Client: My target is an IraD/Gp25-like domain-containing protein, possibly just one domain of it, with this sequence: MTGLNDTDIRLTDAWELTRAADGDAPLCSGLDCLYQNIILEALTQPGDLFYDAAFGWGLYDFIQSEDGDLVRLEIAQRARLGLQRREVIVPESIEVEVSFSDDVFRLWCSFQFTDEESPRELNVVVSAVDVEVITV

My starting design is a 66-residue minibinder: SRELREAEADLREYLRYGRDQLTNSRKELKKSKSKKERIRLRQKIKVAKYVIPLTRQNLAAAIAAQ

Folding the sequences together gives this model.
């Protein structure tokens, strides 16, 4: 093993073994990669991603926030602005709703990629302890 | 192409960063006594656990395209 890059190389080798074990593991498609990147952005607090310090909806700011119309509006605005900035999303297709139930904020988003006929959905739960994306 | 090789290099660096953040955040979580700090560290761990497999998939795609 040789220097700092040895750790990186070992992790790469583990990745190659994982791929070989899966055999037919699906490669990320263009739109599926973009969707996963949007999920990552919803989970990310700005400053946490070293290669893009502005990346993230910053929903952690609402951990332990009390319910209120202004809090719901701010959560919705962050999601809408995050989606609107992406050229691959049809701006008119963006729908965002925020509700509060069971002591958590529930953020629902629907948006359509320009190259896709059906909209995608994203559900995010902001609780007193974390920000979670709910897989549908 | 040169763009794909540059993307591969970037993706390998992102993977290292994600793994380091996961390791470091877990270590700090074991030491932390502050409720607010522990919540923040758990979120950083969650983000890292999401980033690593996504980056691995993108890296595999970039390698395969070459």
């Amino acid at each position: 093993m040789t220097g700092l890059n040895d750790t990186d190389i070992r992790l790469t080798d583990a990745w190659e073994l994982t791929r070989a074990a899966d055999g037919d593991a699906p490669l990320c498609s263009g739109l599926d990669c973009l969707y996963q990147n949007i999920i990552l952005e919803a989970l990310t607090q700005p400053g946490d991603l070293f290669y893009d310090a502005a990346f993230g909806w910053g929903l952690y700011d609402f951990i332990q926030s009390e319910d209120g119309d202004l809090v719901r509006l701010e959560i919705a605005q962050r999601a809408r602005l995050g989606l609107q900035r992406r050229e691959v999303i049809v701006p008119e297709s963006i729908e965002v709703e925020v509700s509060f139930s069971d002591d958590v904020f529930r953020l629902w988003c629907s948006f359509q990629f320009t190259d896709e006929e059906s909209p995608r959905e994203l559900n995010v739960v902001v609780s007193a302890v974390d920000v979670e994306v709910i897989t549908v | 192409s040169r763009e794909l090789r540059e993307a591969e290099a970037d993706l390998r660096e992102y993977l290292r960063y994600g793994r380091d953040q996961l390791t470091n955040s877990r270590k700090e979580l074991k030491k932390s006594k502050s409720k607010k700090e522990r919540i923040r560290l758990r979120q950083k761990i969650k983000v890292a656990k999401y980033v690593i497999p996504l980056t691995r998939q993108n890296l595999a795609a970039a390698i395969a395209a070459q």

Where is the site?

Consultant: It takes in the target's helical residues Cys33, Gln36, Asn37, Ile39, Leu40, Leu43 and Tyr60, with loop residues such as Ala21, Leu27, Asp48, Phe50, Tyr51 and Asp130. Your starting design cannot be placed on the target with confidence. All structures and binding effects here are computed estimates that only experiments could confirm.

Client: Each step is compared with the parent, the best design so far. Is the binder improved by Y14V/R40I? Tyr14 in its first helix and Arg40 in its second have no reliable contacts.

Consultant: It appears not; predicted binding worsens. The variant also lacks a dependable pose, so contacts cannot explain the decline.

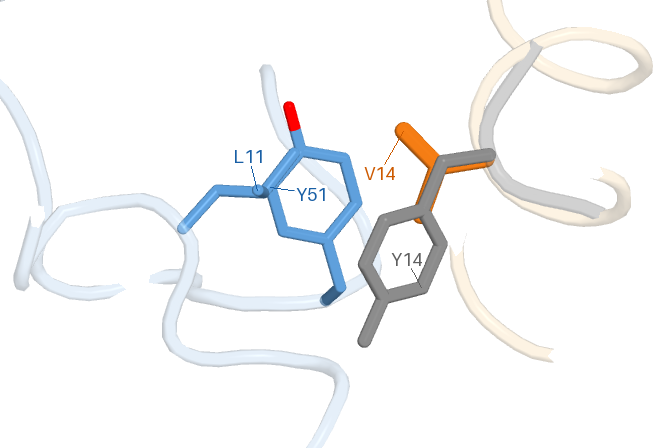
Y14V near target Leu11 and Tyr51, with the old binder overlaid on the new pose, the old side chain gray, the new one orange and target residues blue. Only one of the repeated predictions is pictured each time, with dashes for its possible hydrogen bonds; a bond that most other predictions lack is treated as absent in the text.

Client: Would E13V help or hurt? The binder's Glu13, in the first helix, has no known partner either.

Consultant: Neither, really, in the prediction. Val13 only grazes target Phe50, probably too lightly to matter. The starting design remains the parent.

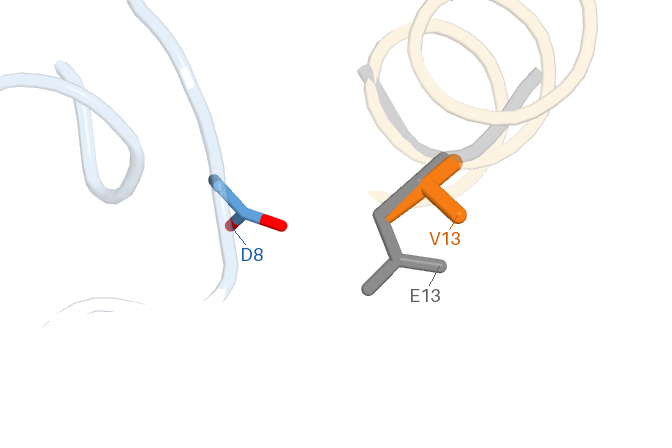
E13V near target Asp8, with the old binder overlaid on the new pose.

Client: Is predicted binding better after Y14R/R19F, or not? Both first-helix positions have no established contacts.

Consultant: Better, yes, by a large predicted margin, and this becomes the parent. Binder Arg14 lies against target Tyr51, and binder Phe19 against target Leu17 and Ala21. Arginine can stack on aromatic rings and phenylalanine suits nonpolar patches, so either mutation, or both, could be responsible.

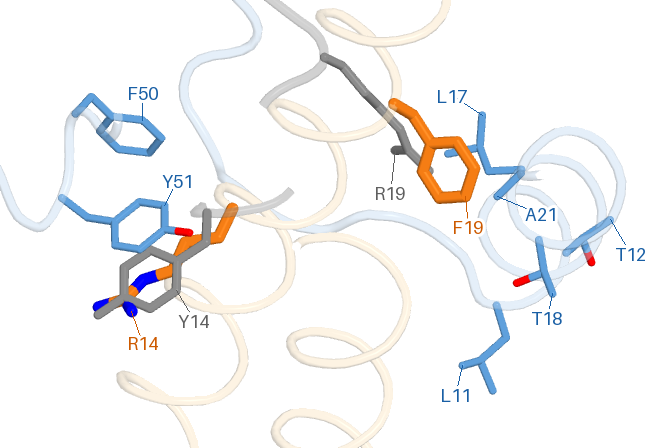
Y14R/R19F among target Leu17, Ala21, Phe50 and Tyr51.

Client: Can you tell me whether Y50D improves predicted affinity? The binder's Tyr50, in the second helix, rests on target Ile39, Leu40 and Leu43.

Consultant: No, predicted affinity drops sharply, and the pose becomes uncertain. A short, charged aspartate is presumably a poor cover for that hydrophobic patch.

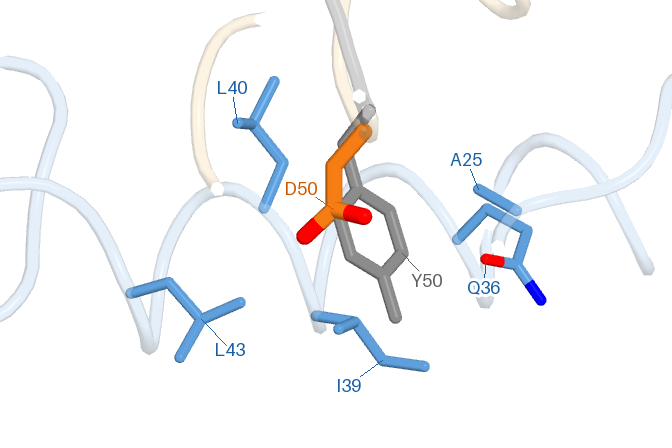
Y50D overlaid on the parent's pose, near target Ile39, Leu40 and Leu43.

Client: Does V47N/L54H improve the binder? On the same helix, Val47 touches target Leu40, and Leu54 touches target Cys33, Gln36, Asn37 and Leu40.

Consultant: It appears not; modelled binding is far worse, with no reliable pose. Both mutations make Leu40's partners more polar, a plausible cost, though this step cannot separate them.

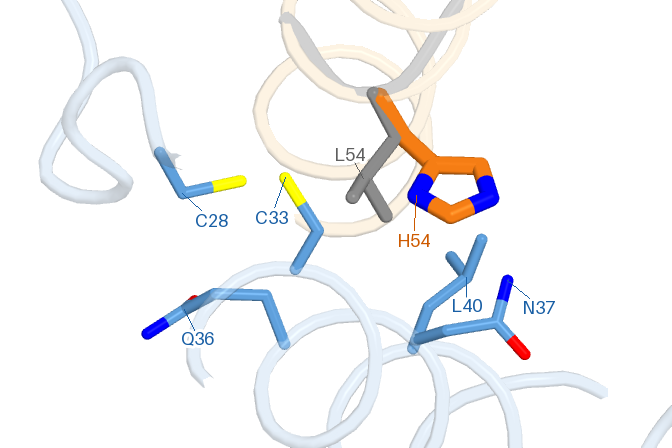
L54H overlaid on the parent's pose, near target Cys33, Gln36, Asn37 and Leu40.

Client: Would Q43L/R56K help or hurt? Both are in the second helix. Gln43 hydrogen-bonds to the target's Leu43 backbone and Asp48 and leans on its Tyr60, while Arg56 touches target Leu27.

Consultant: Hurt, and badly, by prediction. The new leucine meets target Leu43 and Tyr60 without hydrogen bonding, and Lys56 has no steady partner. The binder shifts, bringing its Lys36 and Arg40 to target Tyr60 but taking its Gln57 off target Cys33. Losing the glutamine's bonds may contribute, as may the lysine.

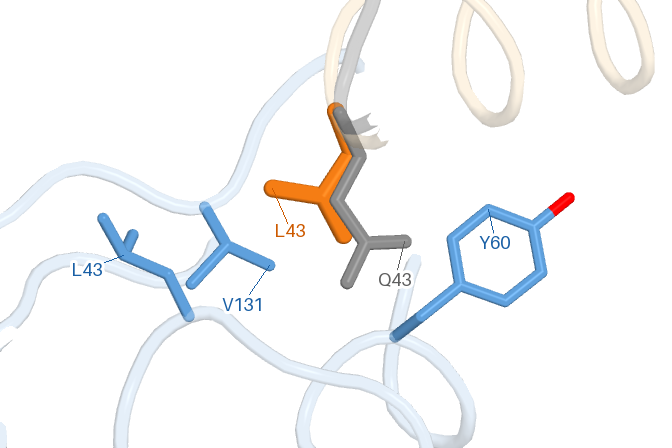
Q43L near target Leu43, Tyr60 and Val131, with the old binder overlaid on the new pose.

Client: Is modelled binding better after Q43T alone, replacing that same hydrogen-bonding glutamine?

Consultant: No. It's predicted to be much worse, and no convincing pose remains. Threonine is polar but short, while leucine cannot bond through its side chain, so this position seems to need both reach and polarity.

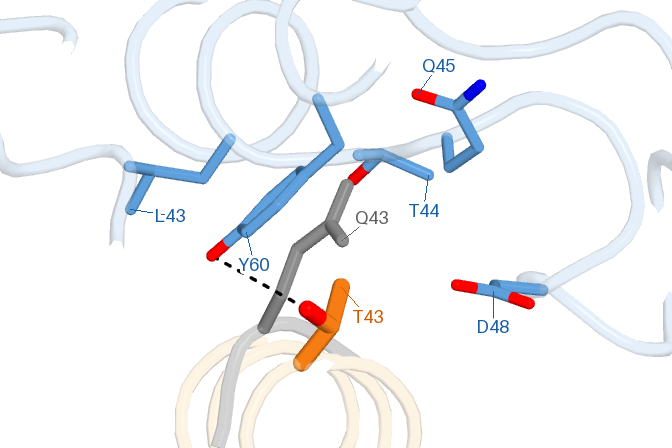
Q43T near target Leu43, Asp48 and Tyr60.

Client: Does R14L/I39R improve computed affinity? Binder Arg14 lies on target Tyr51, and binder Ile39, in the second helix, sits against target Tyr60, Ile63 and Val129.

Consultant: No, computed affinity drops steeply, and the binder cannot be placed reliably. Putting a charge into that nonpolar cluster could be costly, as could removing the arginine from Tyr51.

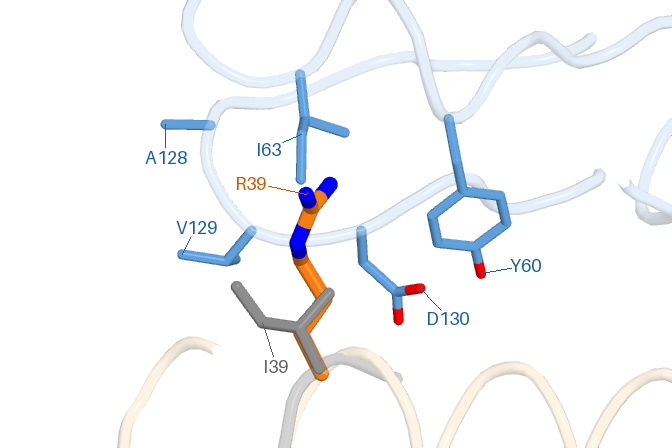
I39R overlaid on the parent's pose, near target Tyr60, Ile63 and Val129.

Client: Is the binder improved by F19K/P53Y? Its Phe19 touches target Leu17 and Ala21, and its second-helix Pro53 touches target Ala25.

Consultant: It appears not; predicted binding worsens greatly. The binder adopts a different pose in which neither new residue holds a contact. Lysine may suit the nonpolar patch poorly, or tyrosine may be too bulky for proline's place.

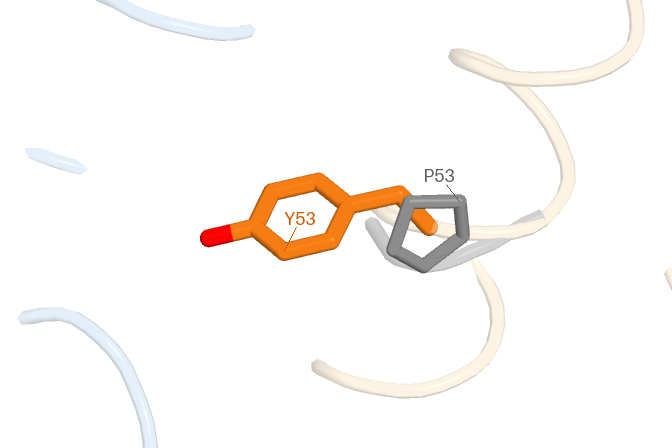
P53Y, with the old binder overlaid on the new pose and no target residue close enough to draw.

Client: Would V51Q help or hurt? The binder's Val51, in the second helix, touches target Leu40.

Consultant: Help, according to the prediction, so this is the new parent. Gln51 keeps the Leu40 contact and adds a hydrogen bond to target Tyr51, probably because its longer chain carries an amide beyond the hydrophobic patch. Binder Val47 also gains target Leu43 and binder Ile63 gains target Leu11, though binder Gln43 loses its bond to target Asp48.

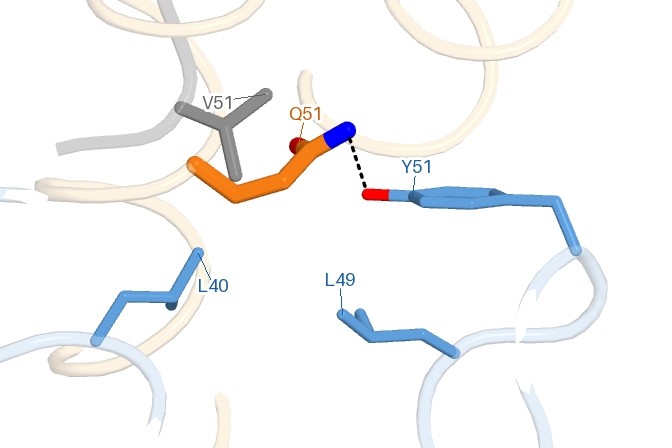
V51Q near target Leu40, Leu49 and Tyr51.

Client: Is predicted binding better after Q51R, or not? That replaces the glutamine linking target Leu40 and Tyr51.

Consultant: It's far worse in the model. Arg51 keeps both contacts, reaches target Leu49 and forms a salt bridge with target Asp8. But the binder shifts, and its Phe19, Leu54 and Arg56 lose target Ala21, Leu40 and Leu27, respectively. Accommodating the longer side chain may cost more than the bridge returns.

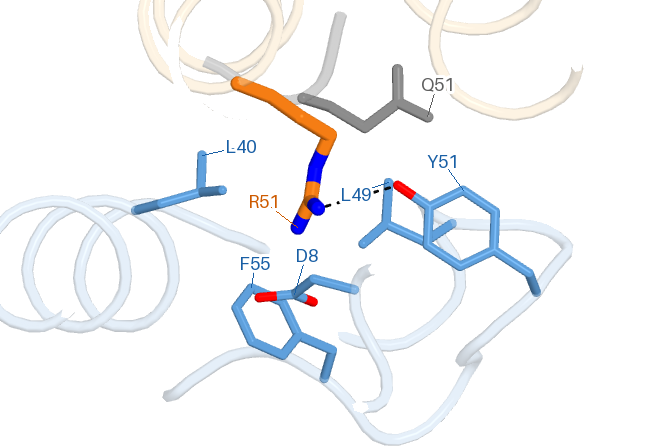
Q51R near target Asp8, Leu40, Leu49 and Tyr51.

Client: Can you tell me whether K46Y improves predicted affinity? Lys46, in the second helix, lies on target Leu43, forms a salt bridge with target Asp130 and hydrogen-bonds to the target's Val131 backbone.

Consultant: No, expected affinity falls a long way, and the pose is no longer trustworthy. Lysine offers a flexible nonpolar stem with a positive tip, which a rigid, neutral ring probably cannot imitate.

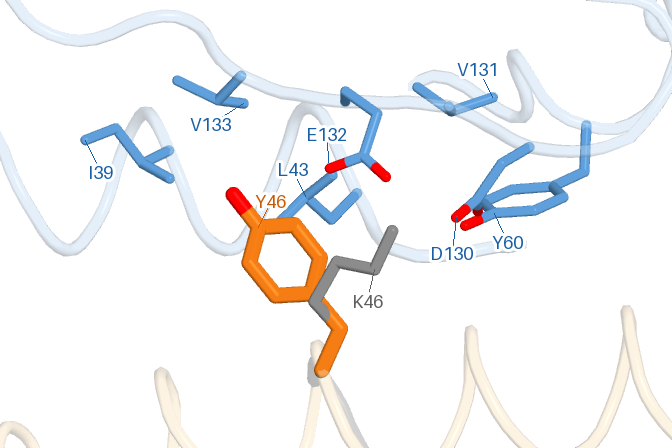
K46Y overlaid on the parent's pose, near target Leu43, Asp130 and Val131.

Client: Is the binder improved by L54H alone? Its Leu54 still sits among target Cys33, Gln36, Asn37 and Leu40.

Consultant: It appears not; predicted binding is much worse. His54 hydrogen-bonds to target Asn37 but leaves Leu40, and the shifted binder loses contacts with target Ala21, Leu27 and Cys33. The new bond apparently cannot make up for leucine's fit.

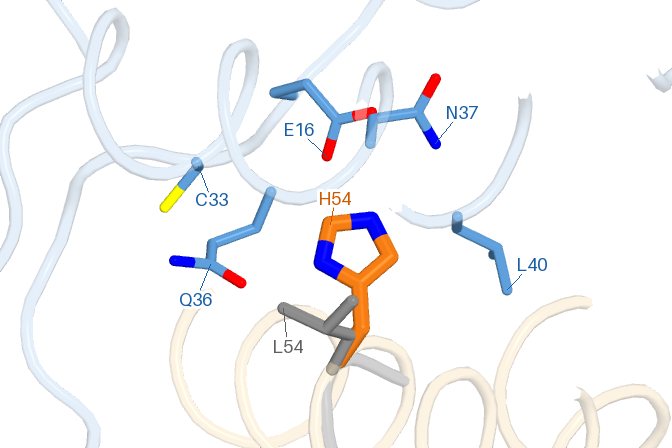
L54H near target Cys33, Gln36, Asn37 and Leu40, with the old binder overlaid on the new pose.

Client: Would L54M, in that same pocket, help or hurt?

Consultant: Hurt, with a large predicted loss. Met54 keeps target Gln36, Asn37 and Leu40 but misses Cys33, and the binder slips away from target Leu11, Ala21 and Leu27. Since methionine is also hydrophobic, leucine's branched shape seems to matter.

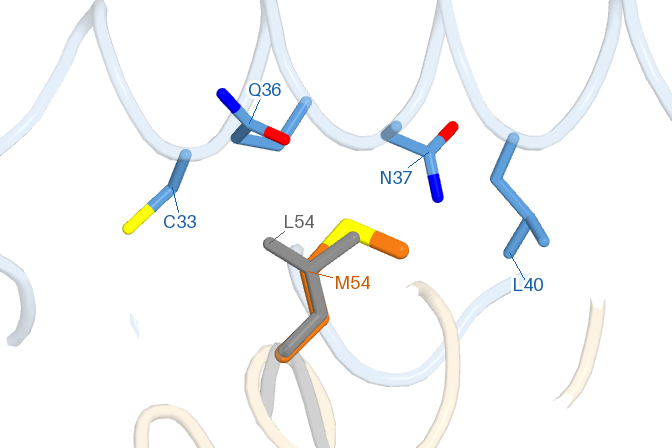
L54M near target Cys33, Gln36, Asn37 and Leu40, with the old binder overlaid on the new pose.

Client: Is computed binding better after R42E/A60L, or not? In the second helix, Arg42 just brushes target Val129, and Ala60 has no steady partner.

Consultant: It's predicted to be worse. Glu42 holds no contact, while Leu60 reaches target Leu17. The pose moves, giving up contacts with target Leu11, Ala21 and Cys33. Either the charge reversal or the added bulk might be responsible.

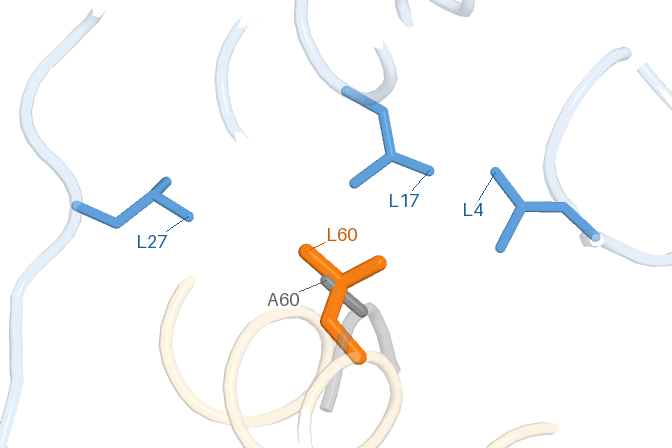
A60L near target Leu4, Leu17 and Leu27.

Client: Does R26M improve predicted affinity? Arg26, in the first helix, forms a salt bridge with target Asp24.

Consultant: No, computed affinity is about steady, so the parent stays. Met26 finds no partner, and the shifted binder loses contacts with target Ala21 and Leu11. The bridge seems dispensable, and those other losses, shared with lower-ranked variants, need not bring a decline.

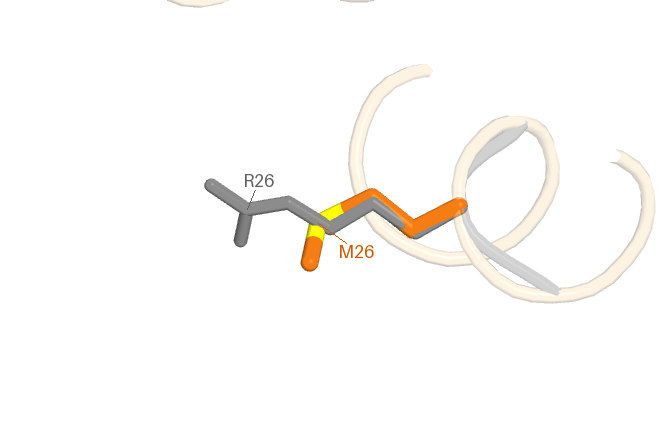
R26M, with the old binder overlaid on the new pose and no target residue close enough to draw.

Client: Is the binder improved by Y50P/R56E? Its Tyr50 now covers target Gln36, Ile39, Leu40 and Leu43, and its Arg56 touches target Leu27.

Consultant: It appears not; modelled binding worsens severely, leaving no dependable pose. Proline, like aspartate, removes the ring from the hydrophobic patch, and it may also distort the helix. The glutamate's share cannot be separated.

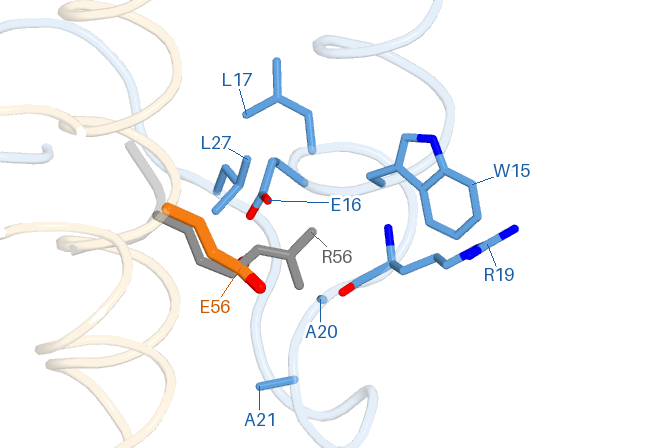
R56E overlaid on the parent's pose, near target Leu17, Ala21 and Leu27.

Client: Would A60L alone help or hurt? The binder's Ala60 has no lasting target contact.

Consultant: Hurt, the prediction says. Leu60 gains no steady partner this time. The binder shifts, restoring its Gln43 bond to target Asp48 but losing contacts with target Ala21 and Leu11. The contacts give no clear explanation, but leucine here is enough for a decline without R42E.

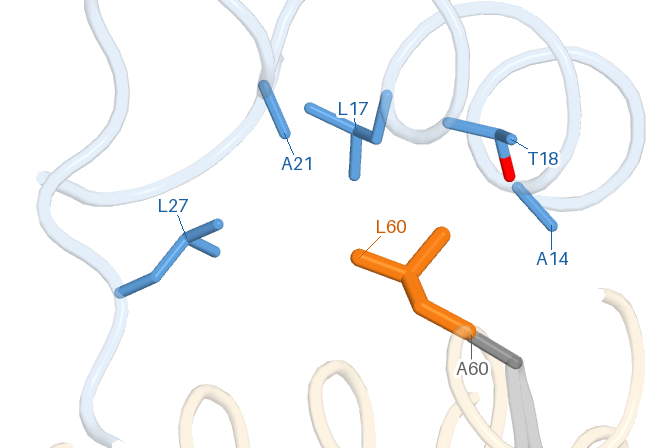
A60L near target Leu17, Thr18, Ala21 and Leu27.

Client: Is modelled binding better after Q51E/R56L, or not? Binder Gln51 touches target Leu40 and bonds to target Tyr51, while binder Arg56 lies on target Leu27.

Consultant: It's much worse by prediction. Glu51 keeps both partners and the hydrogen bond, but Leu56 only skims target Thr18 and Leu27, and binder Phe19 leaves target Ala21 as the pose shifts. The new negative charge or the lost arginine could be the cause.

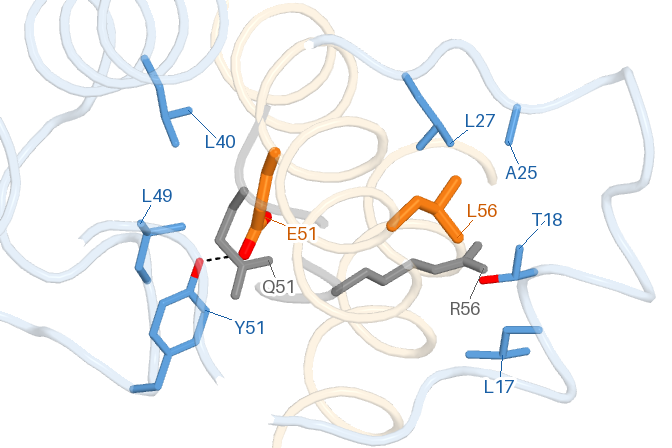
Q51E/R56L near target Thr18, Leu27, Leu40 and Tyr51.

Client: Which design comes out best overall?

Consultant: The one carrying Y14R/R19F/V51Q. It has a confidently modelled interface and is predicted to bind far better than the start: SRELREAEADLRERLRYGFDQLTNSRKELKKSKSKKERIRLRQKIKVAKYQIPLTRQNLAAAIAAQ

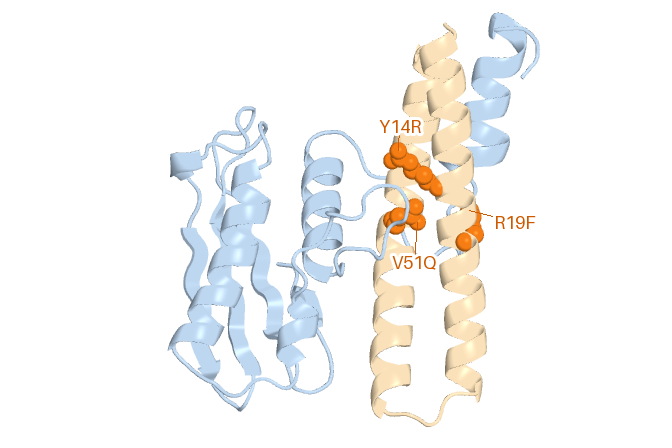
The final complex, with the target pale blue, the binder pale orange and side chains that differ from the start as orange spheres.

Client: So what does this target want from a binder?

Consultant: The predictions favor a hydrophobic face on the binder's second helix, with aromatic Tyr50 over target Ile39, Leu40 and Leu43, and branched Leu54 beside target Cys33 and Leu40. Binder Val47 and Ile39 extend that face, though neither is tested alone.

Around it, they favor long polar side chains on the binder: Gln43 for the target's Leu43 backbone, positive Lys46 for target Asp130 and the Val131 backbone, and neutral Gln51 for target Tyr51. On the first helix, they favor Arg14 and Phe19 as a pair, against target Tyr51 and Ala21. Binder Arg56 is worth keeping, although every replacement comes with another mutation, while binder positions 13 and 26 look more tolerant.

They argue against charge or proline in the hydrophobic face, shortening Gln43, a ring in place of Lys46, and leucine at binder position 60. They also discourage chasing an extra salt bridge or hydrogen bond, as with Q51R or L54H, when it unsettles the surrounding fit.